# Antibody recognition of an HK97 gp10 family phage protein

The target was an HK97 gp10 family phage protein from Hymenobacter.

Target sequence: MDRLEELSRGFARLHRVLKAQVEETVRENTAFLEDANTEQLSQGKDSAGQDITPEYADLTIALKQVKGQPTDRVTLRDSGDFYTSIVTKLGGNQFELVATDPKAPELLEKYGDEVLGLSEQALDEFRQDYVKDDLRQAARKTLGL

Starting antibody Fv, numbered sequentially along each chain: VH: QVQLVQSGGGVVQPGRSLKLSCLASGYTFTKYNINWVKQRPGRGLEWIGRIEPRGGNAHYNQDFKDRFTISRDKSKNTLYLQMNSLRPEDTAVYYCARLGAVSSNDWGQGTLVTVSS VL: DIQMTQSPSTLSASVGDRVTITCKASENIDNWLSWYQQKPGKAPKLLIYGADILDTGVPSRFSGSGSGTDFTLTISSLQPDDFATYYCGQDDKYPSTFGQGTKVEVK

Modelled complex:
Amino acid sequence: MDRLEELSRGFARLHRVLKAQVEETVRENTAFLEDANTEQLSQGKDSAGQDITPEYADLTIALKQVKGQPTDRVTLRDSGDFYTSIVTKLGGNQFELVATDPKAPELLEKYGDEVLGLSEQALDEFRQDYVKDDLRQAARKTLGL
Amino acid sequence: QVQLVQSGGGVVQPGRSLKLSCLASGYTFTKYNINWVKQRPGRGLEWIGRIEPRGGNAHYNQDFKDRFTISRDKSKNTLYLQMNSLRPEDTAVYYCARLGAVSSNDWGQGTLVTVSS
Amino acid sequence: DIQMTQSPSTLSASVGDRVTITCKASENIDNWLSWYQQKPGKAPKLLIYGADILDTGVPSRFSGSGSGTDFTLTISSLQPDDFATYYCGQDDKYPSTFGQGTKVEVK
Repeated sequence: MDRLEELSRGFARLHRVLKAQVEETVRENTAFLEDANTEQLSQGKDSAGQDITPEYADLTIALKQVKGQPTDRVTLRDSGDFYTSIVTKLGGNQFELVATDPKAPELLEKYGDEVLGLSEQALDEFRQDYVKDDLRQAARKTLGL
Repeated sequence: QVQLVQSGGGVVQPGRSLKLSCLASGYTFTKYNINWVKQRPGRGLEWIGRIEPRGGNAHYNQDFKDRFTISRDKSKNTLYLQMNSLRPEDTAVYYCARLGAVSSNDWGQGTLVTVSS
Repeated sequence: DIQMTQSPSTLSASVGDRVTITCKASENIDNWLSWYQQKPGKAPKLLIYGADILDTGVPSRFSGSGSGTDFTLTISSLQPDDFATYYCGQDDKYPSTFGQGTKVEVK
């Protein structure tokens, strides 16, 4: 087989392969995506990097002190049901973090839609640590390099 | 070169336990999920479960989750399948595999487990 | 669980024949369908992923088609190396599930 002909066929397929690889990388790593969202929440931040508002009322602060939970920031953590309800919804070559907890509509109305999703820092980490390497390996395999 | 080298099989009596090993090399161990797949003689493939090696989280086929445990040791790049309360129908070849479709589909050589009295 | 049903279970064919194997999913799995080839004593080998994308190094006589619930693997001109058992598998939803296999044997 002519080496140049092999490379030509590899390049012709490359776009489809890389698109498929991104979709696979997301599907295989939903735990990272979901954990990144809950880590942001535990720090009192939304996906834009902003403090989650409004602040807790005094009664809420007292109840969280009894539970040993943070009181200096809003985390949206009570029993942890909201956190465990965060799942990745896939579509094409993109993803969305959604919450399945029955309280989610009320929490999103009060605290904003940005409490679900990844910060730019978390997205950069995903791209650098997962997507970039996967794309390189897929390209090398497809091109026979 | 990705390699998944399996060990730990053998012949055991019903009711006993076995722990299978899968030594991974040639890729970043913590970045890719590993699956365990069962194949009974003359039968098809049955997915047992998978593990995310970074955090150690495992997902199981309901048929196996009460008797089988998937784990890993990051320092040894090794995955394990602990099989308890073995039955004659557990006689099979067991594979560890990366089941990614694009750049990461790799299978171990398989480990035969025979459960007979 | 998503049940994957292959047909036929066994297929007798001669070198040069066009071989068609079908796989039906009990639920919509979009294009998250793979085809594997397995020879006796060997681990399965990926042939096709994403329903219709050939894995690198797989001969062009293999092709896949379908989406949703109905999928087809075609071998346009069967070669001696193609006598094997073929499996479809889905990885859209947990648990991952496989078809029961199709053995392609010498006529």

All structures and binding effects described here were predicted by computation, not measured.

## 1. Heavy S104K

Predicted affinity for the heavy S104K variant stayed about the same. In CDR-H3, serine's hydrogen bond to target E24 gave way to a lysine salt bridge with target D134, while heavy N33 lost a hydrogen bond to target E28. Gains and losses may have cancelled, and the starting design remained the current lead.

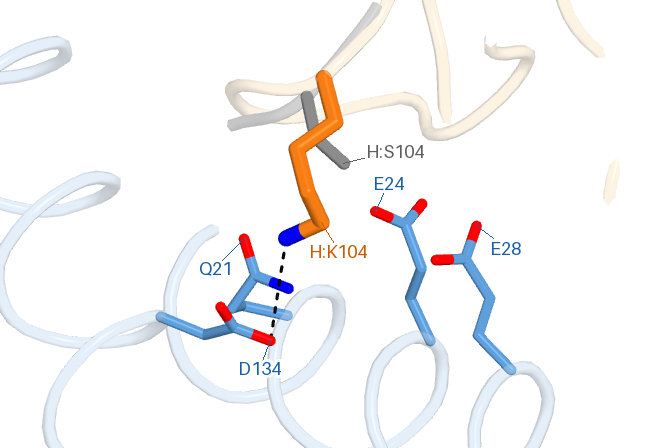
Heavy S104K near target E24 and D134, with the old side chain gray, the new one orange and target residues blue. Throughout, dashed lines are the polar contacts of just the one model drawn; the discussion ignores those that don't recur across predictions.

## 2. Heavy R50K

Heavy R50K left modelled binding essentially as it was. The CDR-H2 arginine had formed a salt bridge with target E28, which the shorter lysine only grazed, and heavy S104 lost its bond to target E24. Neither contact appeared essential. Arginine was retained.

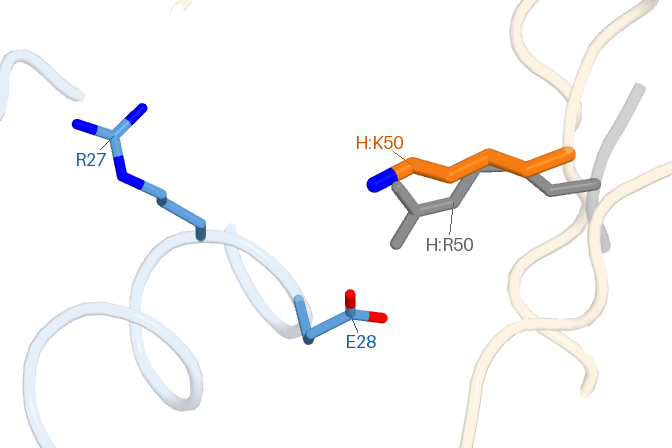
Heavy R50K beside target R27 and E28.

## 3. Heavy V102M

Built from the current lead, heavy V102M was the weaker predicted binder. The CDR-H3 valine had nestled against target A20, Q21 and E24, its backbone hydrogen-bonding to target E24 and K141. Methionine yielded no reliable binding geometry, perhaps because it was too long for this site, and was discarded.

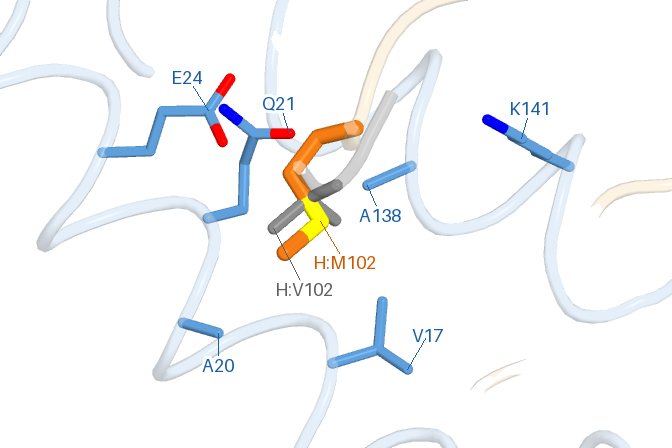
Heavy V102M among target A20, Q21, E24 and K141.

## 4. Light S96A

Compared with the current lead, light S96A was predicted to preserve affinity. Neither residue at this CDR-L3 position made a lasting contact with the target. Heavy N33 lost a hydrogen bond to target E28 at no evident cost, and the change was not kept.

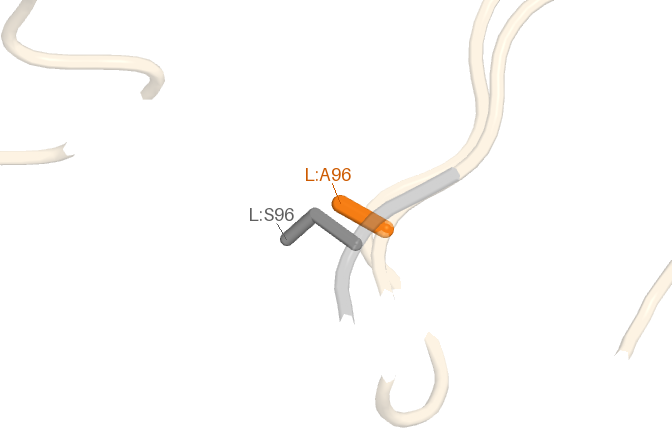
Light S96A, with no target residue near enough to draw.

## 5. Heavy Y32I/V102G

Predicted affinity for heavy Y32I/V102G fell sharply. The CDR-H1 tyrosine had lain against target D134 and hydrogen-bonded to it, which an isoleucine side chain cannot do, while glycine removed valine's bulk beside target A20, Q21 and E24. The complex could not be modelled with confidence, and neither change could be blamed individually. Both were dropped.

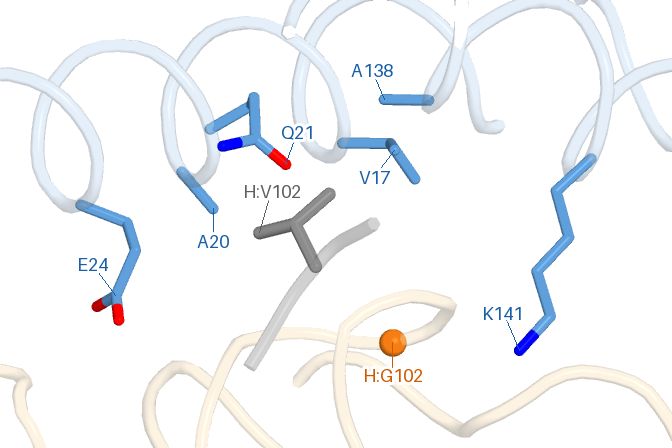
Heavy V102G beside target A20, Q21 and E24.

## 6. Light T56W

Light T56W had no clear effect on computed binding. In CDR-L2, tryptophan kept threonine's contact with target K141 and extended to target G144, but heavy S104 lost its bond to target E24. The larger surface brought no net benefit, so threonine stayed.

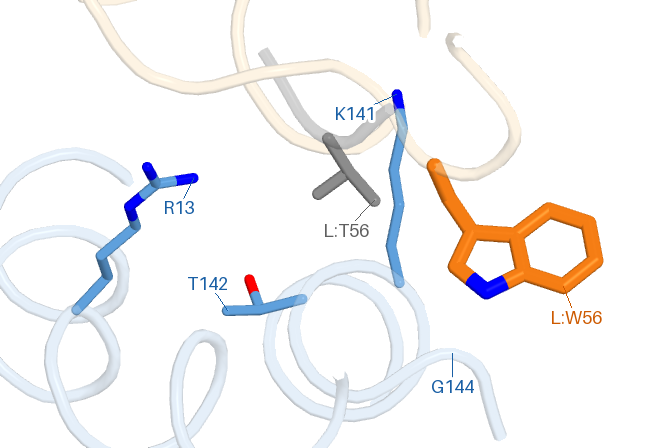
Light T56W near target K141 and G144.

## 7. Heavy Y32L

The heavy Y32L variant was predicted to be neither stronger nor weaker than the current lead. Leucine gave up tyrosine's contacts with target D134, and heavy S103 and S104 lost hydrogen bonds to target Q21 and E24, respectively. Possibly in compensation, heavy E52 settled against target E28 and N29 and bonded to the backbone of target T30. The lead was unchanged.

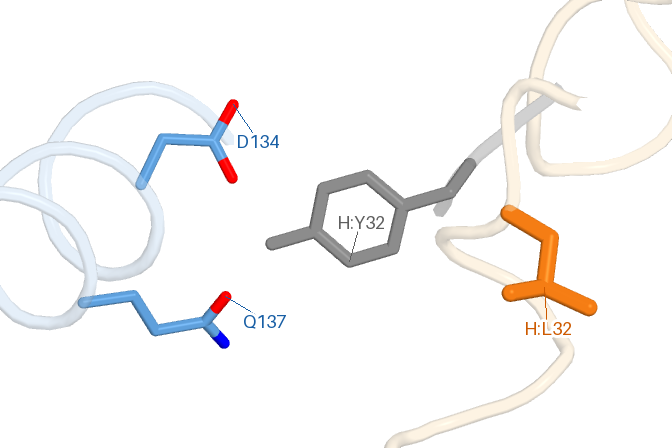
Heavy Y32L near target D134 and Q137.

## 8. Light I53M

Light I53M was expected to maintain the current lead's affinity. The CDR-L2 isoleucine had rested against target R16, and methionine reached target V17 as well. Either nonpolar side chain seemed adequate here, and isoleucine was retained.

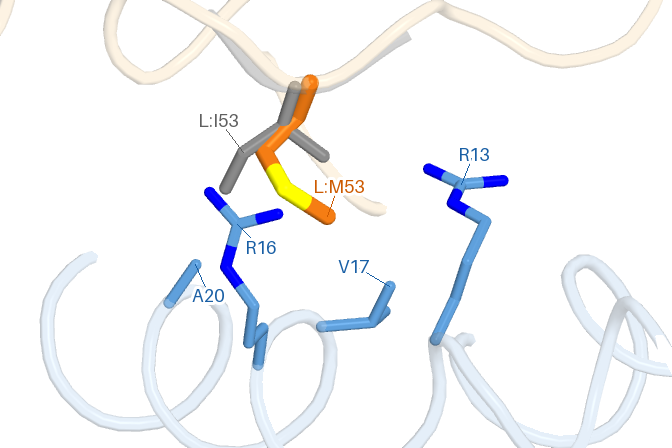
Light I53M beside target R16 and V17.

## 9. Heavy G100E

Predicted affinity for heavy G100E dropped steeply. The CDR-H3 glycine had only brushed target E24, and with glutamate no dependable bound arrangement emerged. Repulsion from the nearby target E24 and E28 was a plausible cause. The change was rejected.

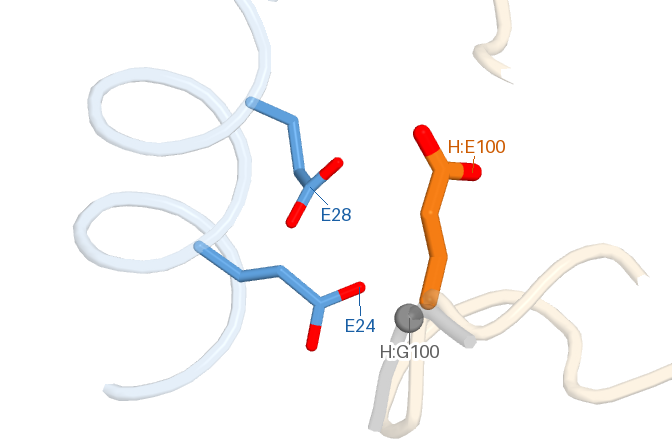
Heavy G100E facing target E24 and E28.

## 10. Light L54T

Light L54T left predicted binding much as before. In CDR-L2, leucine's marginal contact with target R13 became a hydrogen bond from the binder's backbone. Such a bond requires no particular side chain, and threonine was not adopted.

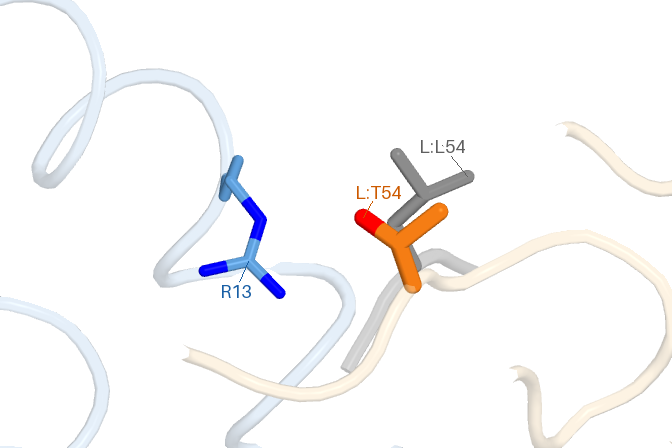
Light L54T beside target R13.

## 11. Light Y49F

Made from the current lead, light Y49F was a comparable binder in the model. Both rings at this framework position merely skimmed target V17 and A20, suggesting that the hydroxyl contributed little. Tyrosine remained.

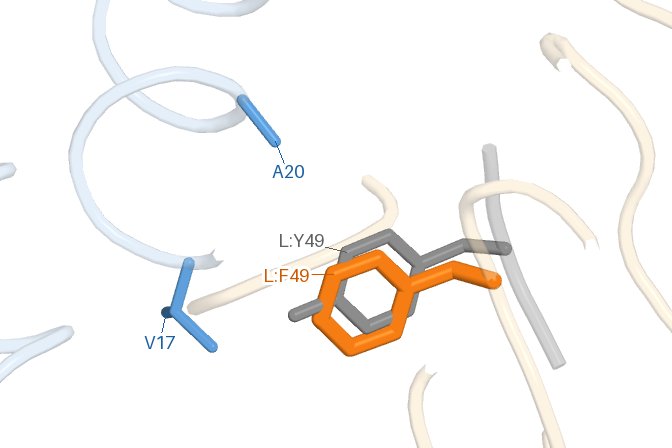
Light Y49F near target V17 and A20.

## 12. Heavy G100H

Relative to the current lead, heavy G100H was predicted to enhance affinity. Histidine pressed against target E24, filling space that glycine had left without bringing glutamate's negative charge, which may explain the gain.

The antibody also shifted. Heavy K31 exchanged its salt bridge to target D133 for a hydrogen bond to target Q137, heavy N33 traded a bond to target E28 for the backbone of target R27, and heavy Y32 lost its bond to target D134. Although heavy R50 came near the similarly charged target R27, this design became the current lead.

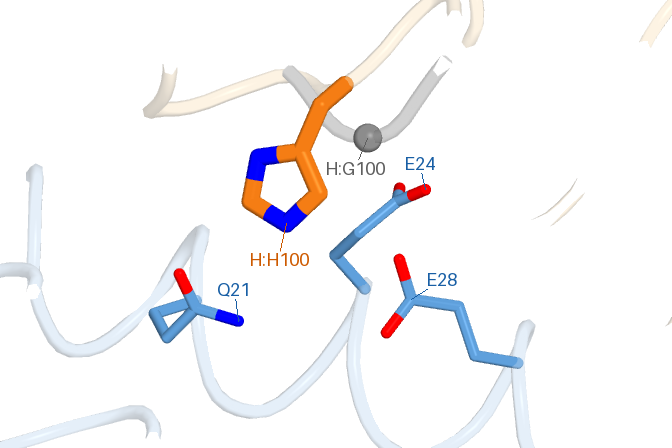
Heavy G100H beside target Q21, E24 and E28.

## 13. Heavy K31R

Predicted affinity for heavy K31R went down. The CDR-H1 lysine had paired with target D134 and hydrogen-bonded to target Q137. Arginine bridged target D133 and D134, leaned on target Y130 and bonded to the backbone of target D129.

As the antibody moved, the backbone of heavy A101 and V102 gained bonds to target E24, while heavy N33 lost contacts with target R27 and E28. These exchanges did not readily explain the decline, and the lead kept lysine.

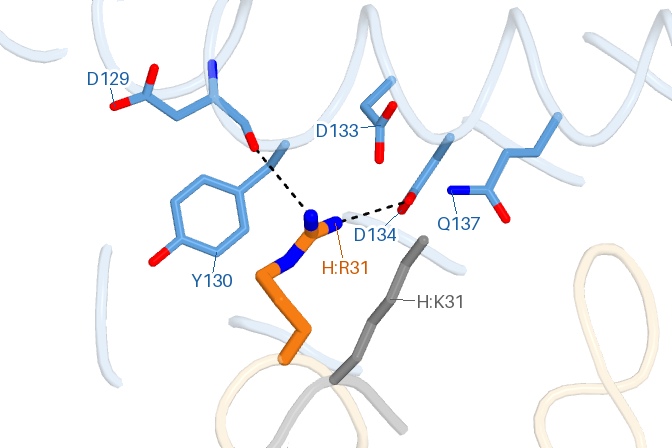
Heavy K31R among target D129, Y130, D133 and D134.

## 14. Heavy V102P

Heavy V102P strengthened modelled binding. Proline kept valine's contacts with target A20 and Q21, added target V17 and formed a backbone hydrogen bond to target K141. Its compact ring may have fitted the helix surface while stiffening CDR-H3.

The antibody repositioned again. Heavy K31 left target D134 and Q137 for target D129 and D133, heavy Y32 regained its bond to target D134, and heavy N33 released the backbone of target R27. Proline joined heavy H100 in the current lead.

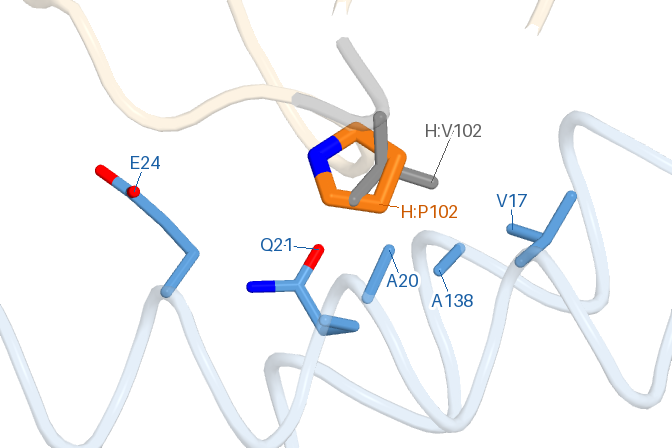
Heavy V102P against target V17, A20 and Q21.

## 15. Heavy K31R/S103L

Built on the current lead, heavy K31R/S103L was the stronger predicted binder. Arginine replaced lysine's links to target D129 and D133 with a contact to target Y130 and a salt bridge to target D134. In CDR-H3, leucine lost serine's side-chain hydrogen bond to target Q21 and its contact with target A138, but kept the backbone bond to Q21 and lay against target Q21, D134 and Q137.

Heavy Y32 gained contacts with target D134 and Q137, light T56 bonded to target R13, and light Y49 drew away from target A20. Leucine's broader packing may have helped, but it was never tested alone, and arginine had been tested alone only in an earlier lead. Both were carried forward.

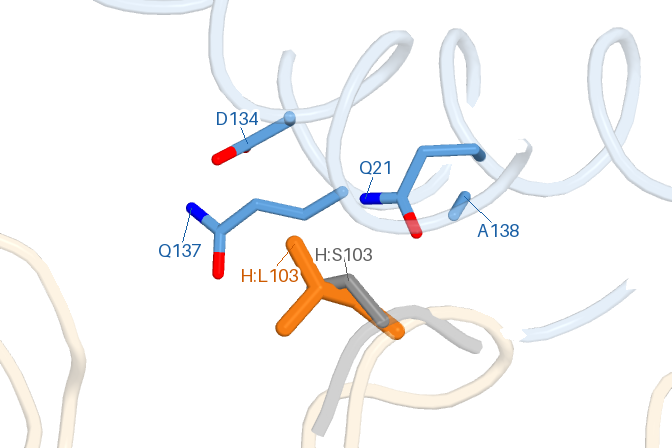
Heavy S103L among target Q21, D134 and Q137.

## 16. Light D91P

Against the current lead, light D91P was predicted to leave affinity about level. The CDR-L3 aspartate had held target R27 through a salt bridge, a backbone hydrogen bond and packing, but sat near the acidic target E28. Proline scarcely met R27, while light D92 closed against it and light Y49 returned to target A20. These contacts and relief of repulsion may have offset the loss. Aspartate stayed.

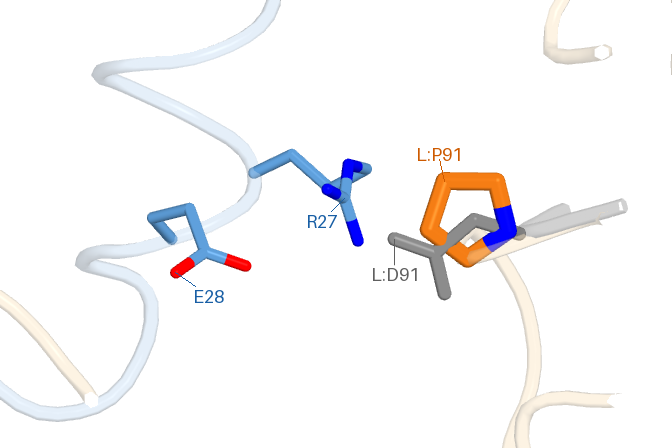
Light D91P near target R27 and E28.

## 17. Light A51D

Predicted affinity for light A51D was essentially unchanged. Neither alanine nor aspartate at this CDR-L2 position engaged the target consistently, so the new charge apparently found no partner. It was not kept.

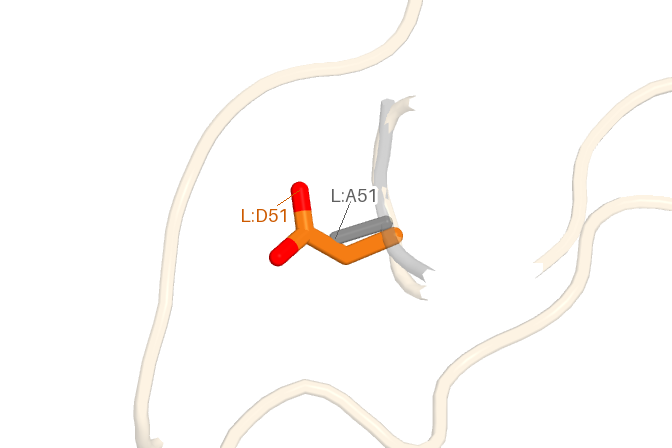
Light A51D, with no target residue within drawing range.

## What the predictions favored

The best design was the fifteenth, carrying heavy K31R/G100H/V102P/S103L. Its predicted binding was far better than the starting antibody's, although its interface was modelled with only moderate confidence.

Final sequence: VH: QVQLVQSGGGVVQPGRSLKLSCLASGYTFTRYNINWVKQRPGRGLEWIGRIEPRGGNAHYNQDFKDRFTISRDKSKNTLYLQMNSLRPEDTAVYYCARLHAPLSNDWGQGTLVTVSS VL: DIQMTQSPSTLSASVGDRVTITCKASENIDNWLSWYQQKPGKAPKLLIYGADILDTGVPSRFSGSGSGTDFTLTISSLQPDDFATYYCGQDDKYPSTFGQGTKVEVK

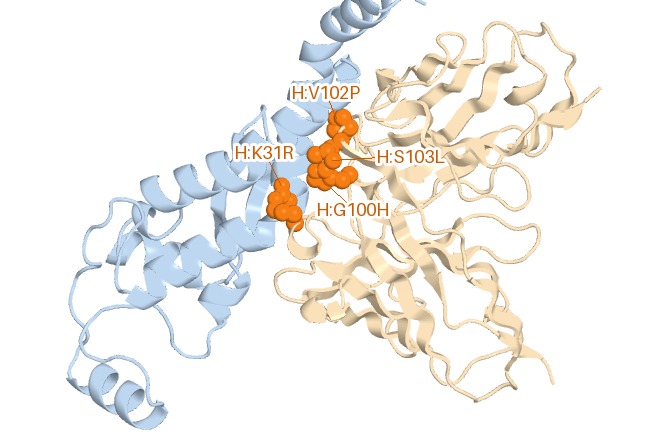
The final complex, with the target pale blue, the antibody pale orange and the changed side chains as orange spheres.

The predictions favored a close fit between CDR-H3 and the target's helices: histidine at heavy 100 against target Q21, E24 and E28, and compact proline at heavy 102 against target V17, A20 and Q21. Leucine at heavy 103 was favored in combination with heavy R31. Around this core, a basic residue at heavy 31 and hydrogen-bonding heavy Y32 met target D134, while heavy N33 and R50 met target E28, although Y32 and R50 had proved replaceable in the starting design.

The light chain complemented the target's basic residues, with light D52, D55 and D91 paired to target R16, K141 and R27, respectively, and aromatic light W32 against target E23 and R27. No light-chain change tested clearly altered predicted affinity. The changes to avoid, according to the predictions, were an acidic side chain at heavy 100, a long methionine at heavy 102, the heavy Y32I/V102G pair, and heavy K31R added to G100H alone.